The target is a nucleotidyltransferase from Spirosoma, or possibly one domain of it. Its site is a mostly helical surface with loops at the edges, and the binder is a 76-residue minibinder.

Target sequence: MAKRWTERLDSFTRAVGQLRSAAAKNDYTELERAGLIQVFEYTFALGWKLMQDYCREQGFEVNSPREAIQTALVARLITEPDGYEWLDALKQRNLLAHTYDEQRSLEAEALIKQRYLVIIERLYETCQQL

Starting binder: MSLVELYRRVRSRLTNPYEADLDDPDVRALLSADDADLLEAYRELARETGSPREARQLAYFIFMNRLRRREREARR

Computed backbone of the complex, before any changes:
Amino acid sequence: MAKRWTERLDSFTRAVGQLRSAAAKNDYTELERAGLIQVFEYTFALGWKLMQDYCREQGFEVNSPREAIQTALVARLITEPDGYEWLDALKQRNLLAHTYDEQRSLEAEALIKQRYLVIIERLYETCQQL
Amino acid sequence: MSLVELYRRVRSRLTNPYEADLDDPDVRALLSADDADLLEAYRELARETGSPREARQLAYFIFMNRLRRREREARR
């Protein structure tokens, strides 16, 4: 119904596909790792903005990424375990703004591939049913 | 023209930040550039702007469009 939500879901759909493709490699150059981190940050942002749009349509006031994730949990758009993972991903995204070092980038790569891709894919699947 | 300037020229034409025209000669030049030169362009962007965001956007552009090119070649 809402045009903004539908347009954002279309953008999220494309971003999830790109994140899947970027995450499918085993070995990354420094440049490829920077690219993976960027597509994650972009996809993550679309994800919490979808939560915001959904929760606002349900009548909640949502004005930050943290509020969007917490309210999406209350509204049962995401599960409680996934909500904690989304909040951890938010923390890691904020930490990445301060670092340009290879060790932090290697840690981000592992977190994206092992923990964050799956919660993003689950949100996508849920939003497709709405 | 530097790789940074070439990237900015291509980026200015994009309506979708992650889908370039793979047949555009400027895109081909960027995607075919040597990895060492691209990494230097990445680092130059970060220093010049004082922001890692544009540098990461270059990295994203190269990585994703090289994947798209590889996928197109594999589907022949």

Every structure and binding effect here is a model's prediction, not an experimental finding. Each variant is built on the working design, the best so far, and compared with it.

## Position 35

How is predicted binding affected by D35R? Negatively. The binder's D35, in helix 3, has no steady target contact. Arginine reaches the target's T29, while the binder's F63 loses contact with the target's Y28. An added contact need not be an improvement.

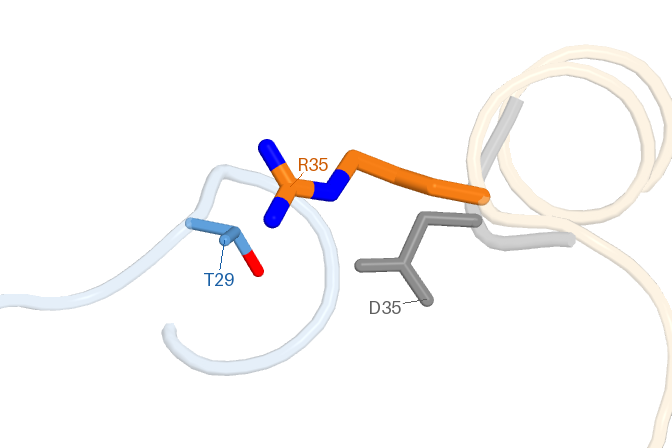
D35R beside the target's T29, with the old side chain gray, the new one orange and target residues blue. The close-ups each come from a single predicted structure, whose polar contacts are dashed; some don't hold up in repeat predictions, and the text doesn't count them.

## Positions 35 and 39

Would you expect D35R/L39E to help the binder engage the target? No, it should hinder engagement. Arginine again meets the target's T29. Also in helix 3, glutamate replaces a leucine resting against the target's E30, bringing like charges together. This pair alone cannot tell us which substitution costs more.

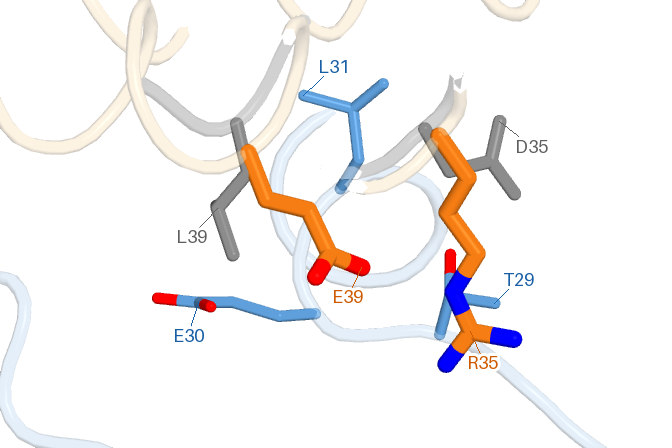
D35R/L39E with the target's T29, E30 and L31.

## Position 63

Following F63H, how does the binder compare with the working design? It is predicted to bind worse. The binder's F63, in helix 4, nestles among the target's A22, K25, Y28, E32 and G35. Smaller, more polar histidine holds no steady contact, suggesting that this patch suits a broad hydrophobic ring.

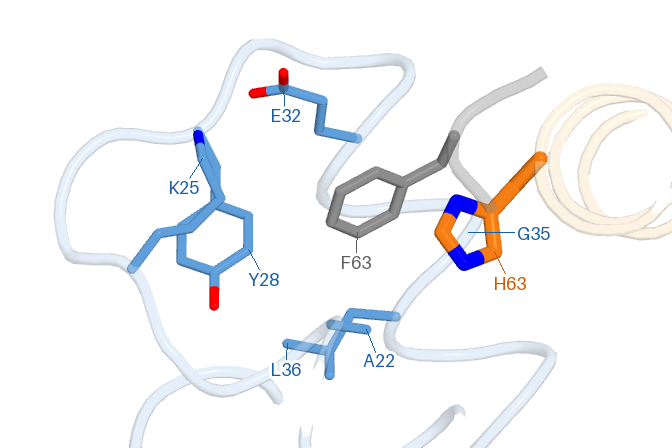
F63H among the target's A22, K25, Y28, E32, G35 and L36.

## Positions 56 and 59

Does R56L/A59G bind more tightly? No, predicted binding is far weaker. In helix 4, the binder's R56 lies against the target's I37 and Q38, forms a salt bridge with E41 and hydrogen-bonds to the L96 backbone. The binder's A59 touches the target's L31 and A34. Leucine cannot make those polar bonds, glycine removes a methyl group, and together they leave no reliable placement for the binder.

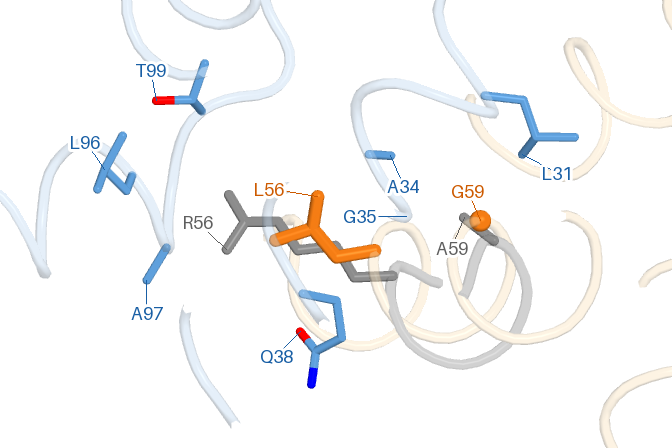
R56L/A59G near the target's L31, A34, Q38 and L96.

## Position 39

Is L39E alone predicted to bind more strongly? No, it appears comparable. Glutamate still sits near the target's negative E30, but it touches T29 and L31 and hydrogen-bonds to T29 and the L31 backbone, perhaps offsetting the repulsion. That points to D35R as the liability in the earlier pair. We keep leucine.

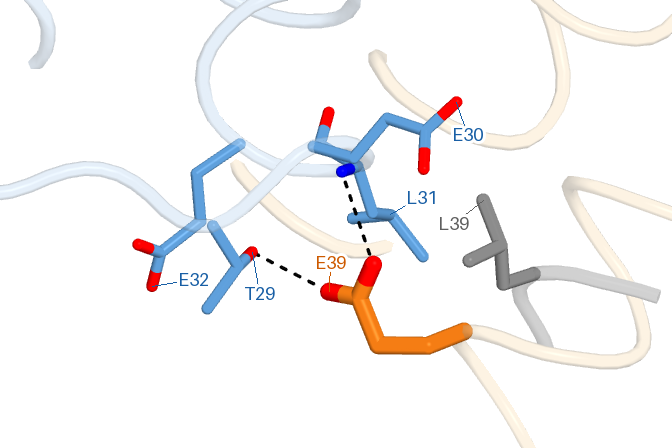
L39E with the target's T29, E30, L31 and E32.

## Position 56

Does R56V favour or disfavour binding? In the model, it strongly disfavours it. Short, nonpolar valine cannot reproduce arginine's bonds to the target's E41 and L96, and no dependable complex emerges. Changing this position alone is enough to unsettle the prediction.

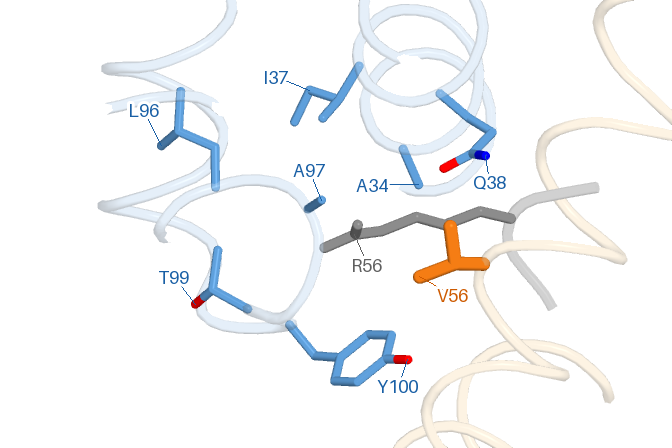
R56V near the target's I37, Q38 and L96.

## Position 56 again

What does R56N do to predicted binding? It weakens it. Asparagine touches the target's Q38 but loses I37, the E41 salt bridge and the L96 backbone bond. Polarity without arginine's reach and charge appears insufficient.

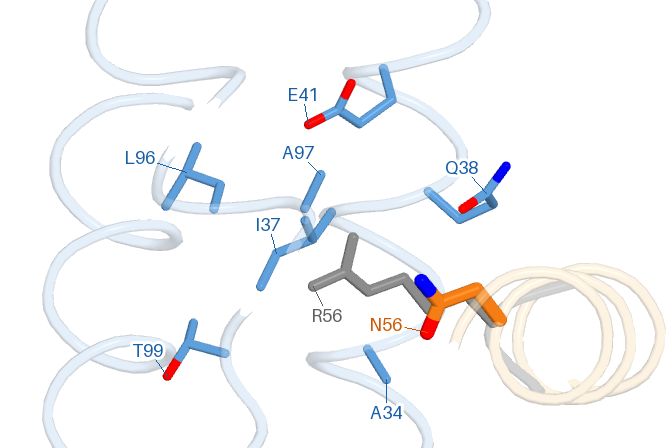
R56N with the target's I37, Q38, E41 and L96.

## Position 38

Should L38I help engagement? No, it should hinder it greatly. Both leucine and isoleucine, here in helix 3, touch the target's L31. Elsewhere, the binder's Y18 trades packing against the target's Q18 for a hydrogen bond to Q38, and the binder's R56 gains one to the target's T99 backbone. These shifts do not explain so large a loss.

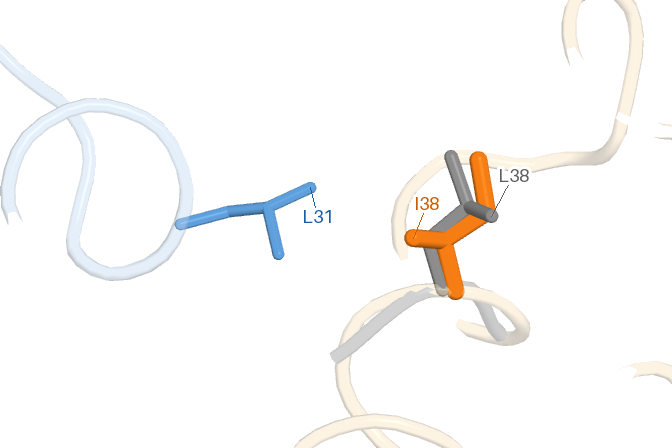
L38I beside the target's L31.

## Positions 56 and 60

After R56K/Y60H, how does the binder compare? Its modelled binding is worse. Lysine keeps the target's Q38 and the E41 salt bridge, but loses I37 and the L96 backbone bond. Histidine, in helix 4, preserves tyrosine's hydrogen bond to the target's Q18 and its packing against Q38 and V39, adding Y42. Charge alone may not replace arginine's branched, hydrogen-bonding tip, though neither substitution is tested separately.

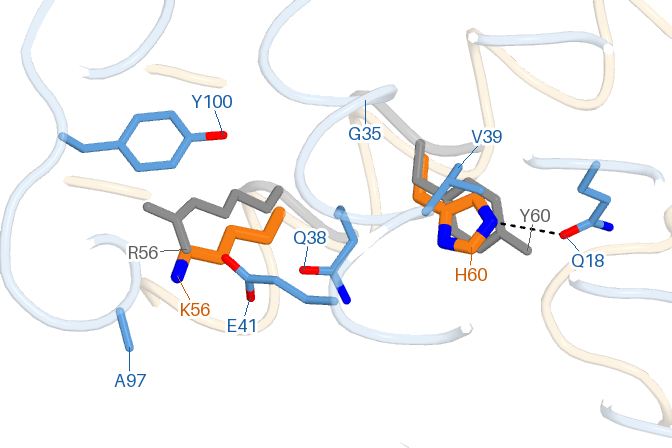
R56K/Y60H with the target's Q18, Q38, V39 and E41.

## Position 63 again

Does F63I give tighter binding? No, it is predicted to be weaker. Of the target residues around phenylalanine, isoleucine retains only E32. Since a hydrophobic replacement also falls short, the ring's size and flat shape probably matter.

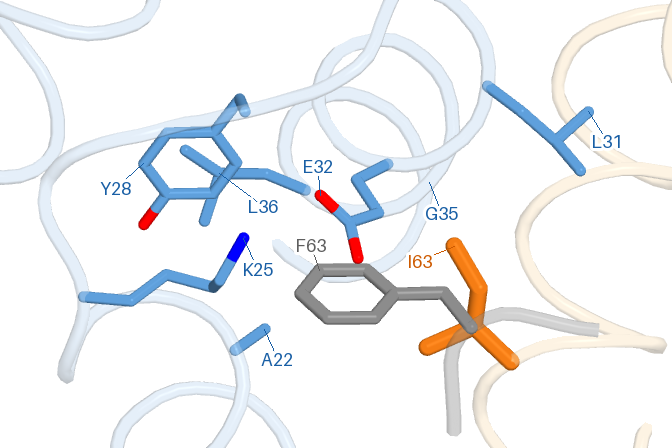
F63I among the target's A22, K25, Y28, E32 and G35.

## Positions 18 and 64

Is Y18G/M64V predicted to bind more strongly? Yes, much more strongly, and it becomes the working design. The binder's loop residue Y18 touches the target's Q18 and Y42, hydrogen-bonding to the latter. Glycine instead bonds to Q18 through its backbone. In helix 4, valine keeps methionine's contact with that same glutamine.

The binder's E19, R56 and L67 also gain contacts with the target's R14, T99 backbone and A22, respectively. Less bulk may let the surfaces settle together, but the credit belongs to the pair.

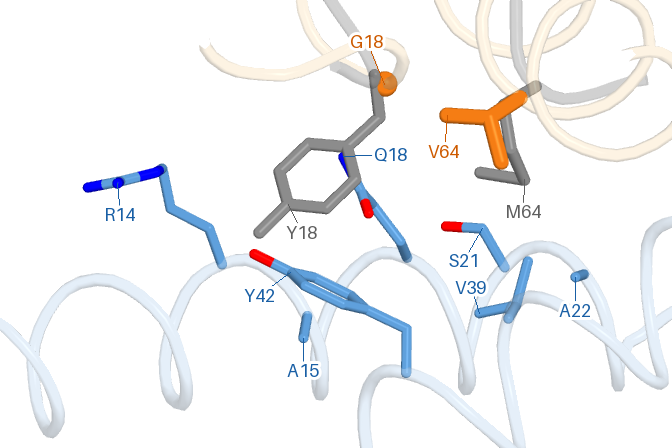
Y18G/M64V near the target's R14, Q18, A22 and Y42.

## Position 63 with G18 and V64

Does F63H favour or disfavour binding in this setting? It is predicted to disfavour it heavily. Phenylalanine's patch on the target now includes L36, yet histidine keeps only A22. Backbone hydrogen bonds from the binder's G18 and S51 to the target's Q18 and Y100, respectively, also disappear, suggesting that the ring steadies the wider interface.

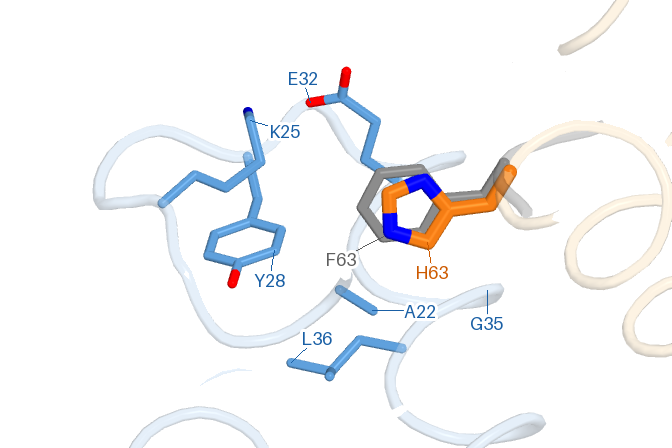
F63H with the target's A22, K25, Y28, E32, G35 and L36.

## Position 55

How does A55G affect computed binding? Positively, so it joins the working design. Neither alanine nor glycine at this helix 4 position steadily touches the target. The binder's Y60 gains the target's Y42, while the binder's F63 loses the target's L36. The effect is presumably indirect, and these contacts leave its cause open.

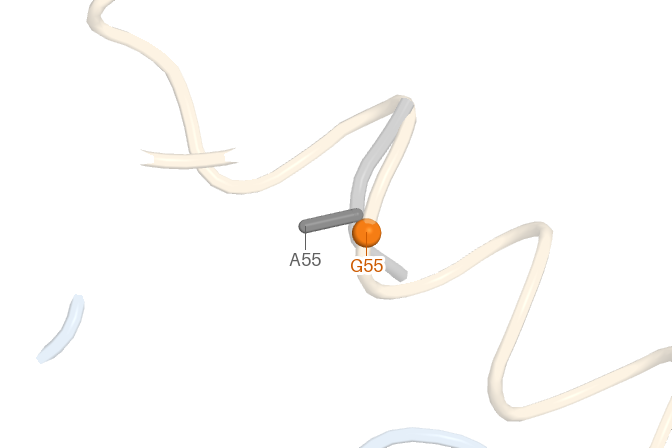
A55G, with no target residue close enough to be drawn.

## Position 35 revisited

Would you expect D35R to help now? No, it should again hinder engagement. Arginine adds the same contact with the target's T29, this time with no loss elsewhere. The earlier loss of the target's Y28 therefore cannot be a general explanation, and the cause remains unclear.

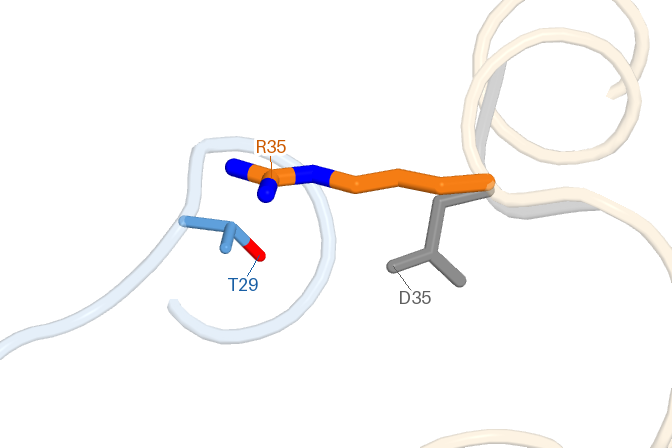
D35R beside the target's T29.

## Positions 16 and 46

Following N16H/A46W, where does the binder stand? It is predicted to bind far worse. The binder's loop residue N16 only grazes the target's Q18 and Y42, whereas histidine hydrogen-bonds to Y42. In helix 3, alanine fits against the target's Y100, which tryptophan scarcely reaches. The large ring may fit poorly, but we cannot separate the two effects.

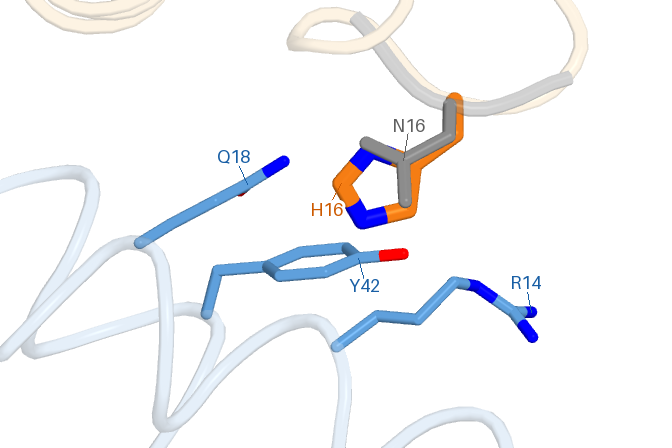
N16H with the target's R14, Q18 and Y42.

## Position 63 with G55

Does F63H bind more tightly in this background? No, modelled binding is far weaker. Histidine touches the target's S21 and A22 and hydrogen-bonds to the Q18 backbone, abandoning K25, Y28, E32 and G35. The binder's Y60 also loses its bond to the target's Q18. A new polar bond seems a poor exchange for phenylalanine's broad packing.

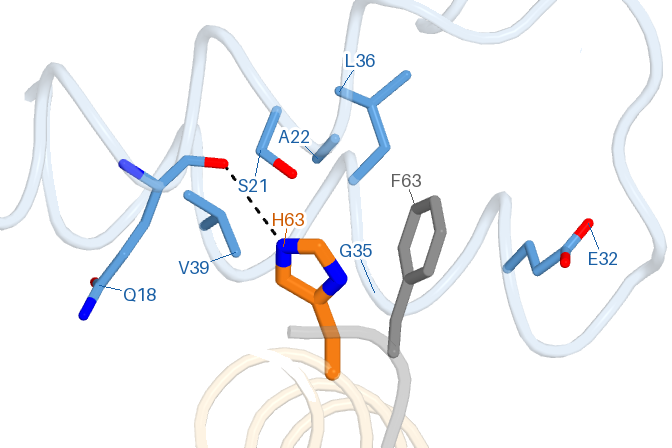
F63H near the target's Q18, S21, A22, E32 and G35.

## Positions 39 and 52

Is L39M/P52L predicted to bind more strongly? No, more weakly. Methionine keeps the target's E30 and adds L31 and Y100. Leucine, replacing proline in helix 4, keeps the target's Y100 and adds T99. However, the binder's D35 approaches the target's like-charged E32, and the binder's Q57 and Y60 lose the target's Q38 and Y42, respectively. The pair may shift the binder unfavourably.

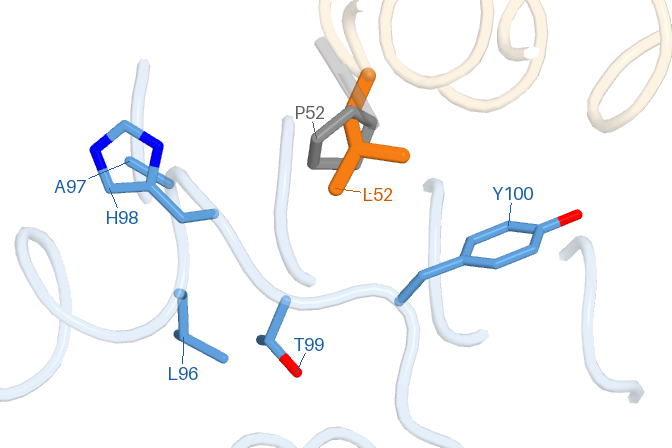
P52L with the target's A97, T99 and Y100.

## Position 60

Does Y60F favour or disfavour binding? The model says it favours it, and we keep it. Removing tyrosine's hydroxyl ends its hydrogen bond to the target's Q18, but the ring still lies against Q18, Q38, V39 and Y42. The binder's N16 now bonds to that Q18, which may make the hydroxyl dispensable.

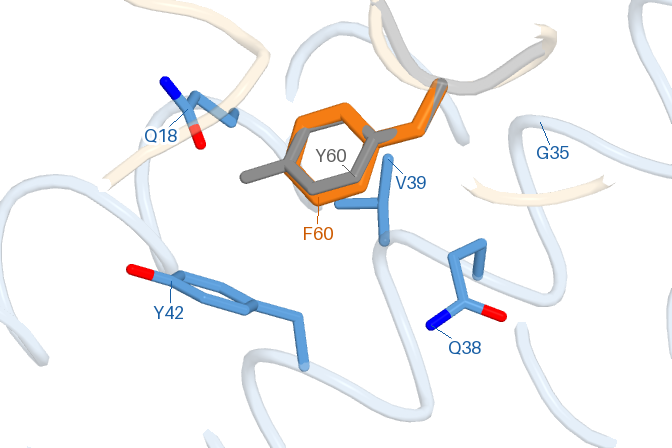
Y60F with the target's Q18, Q38, V39 and Y42.

## What this target wants

The best design carries Y18G/A55G/Y60F/M64V. It is predicted to bind far better than the starting binder, with a confidently modelled interface.

Final binder: MSLVELYRRVRSRLTNPGEADLDDPDVRALLSADDADLLEAYRELARETGSPREGRQLAFFIFVNRLRRREREARR

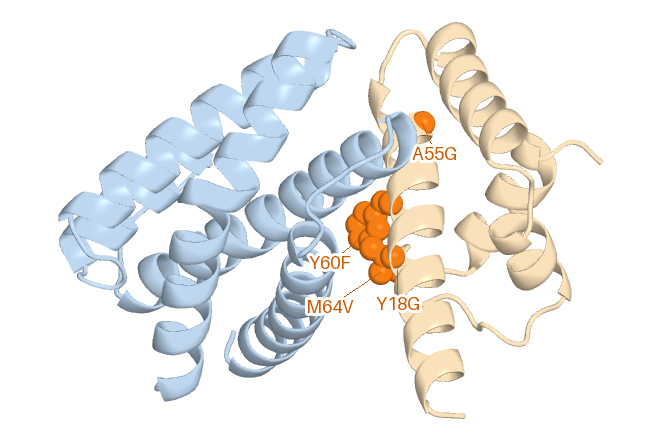
The final complex, with the target pale blue, the binder pale orange and side chains that differ from the start as orange spheres.

The predictions favour a binder anchored by helix 4. Position 56 wants arginine, pairing with the target's E41 and bonding to the L96 and T99 backbone. Position 63 wants phenylalanine across the target's A22, K25, Y28, E32 and G35. Position 60 suits an aromatic ring against the target's Q18, Q38, V39 and Y42, with phenylalanine preferred to tyrosine.

In support, the binder's E19 and R43 form salt bridges with the target's R14 and E30, respectively. The binder's Y42 and A59 cover the target's L31 and A34, and its compact A46 and P52 meet the target's Y100. The predictions also favour glycine at binder position 18 paired with valine at 64, and glycine at 55, while 39 tolerates glutamate.

They argue against shortening R56, replacing F63 with histidine or isoleucine, and introducing D35R, L38I, N16H/A46W or L39M/P52L. On this surface, extra contacts are no guarantee of better predicted binding, and the substitutions that carry forward all make side chains smaller while leaving the two anchors, R56 and F63, intact.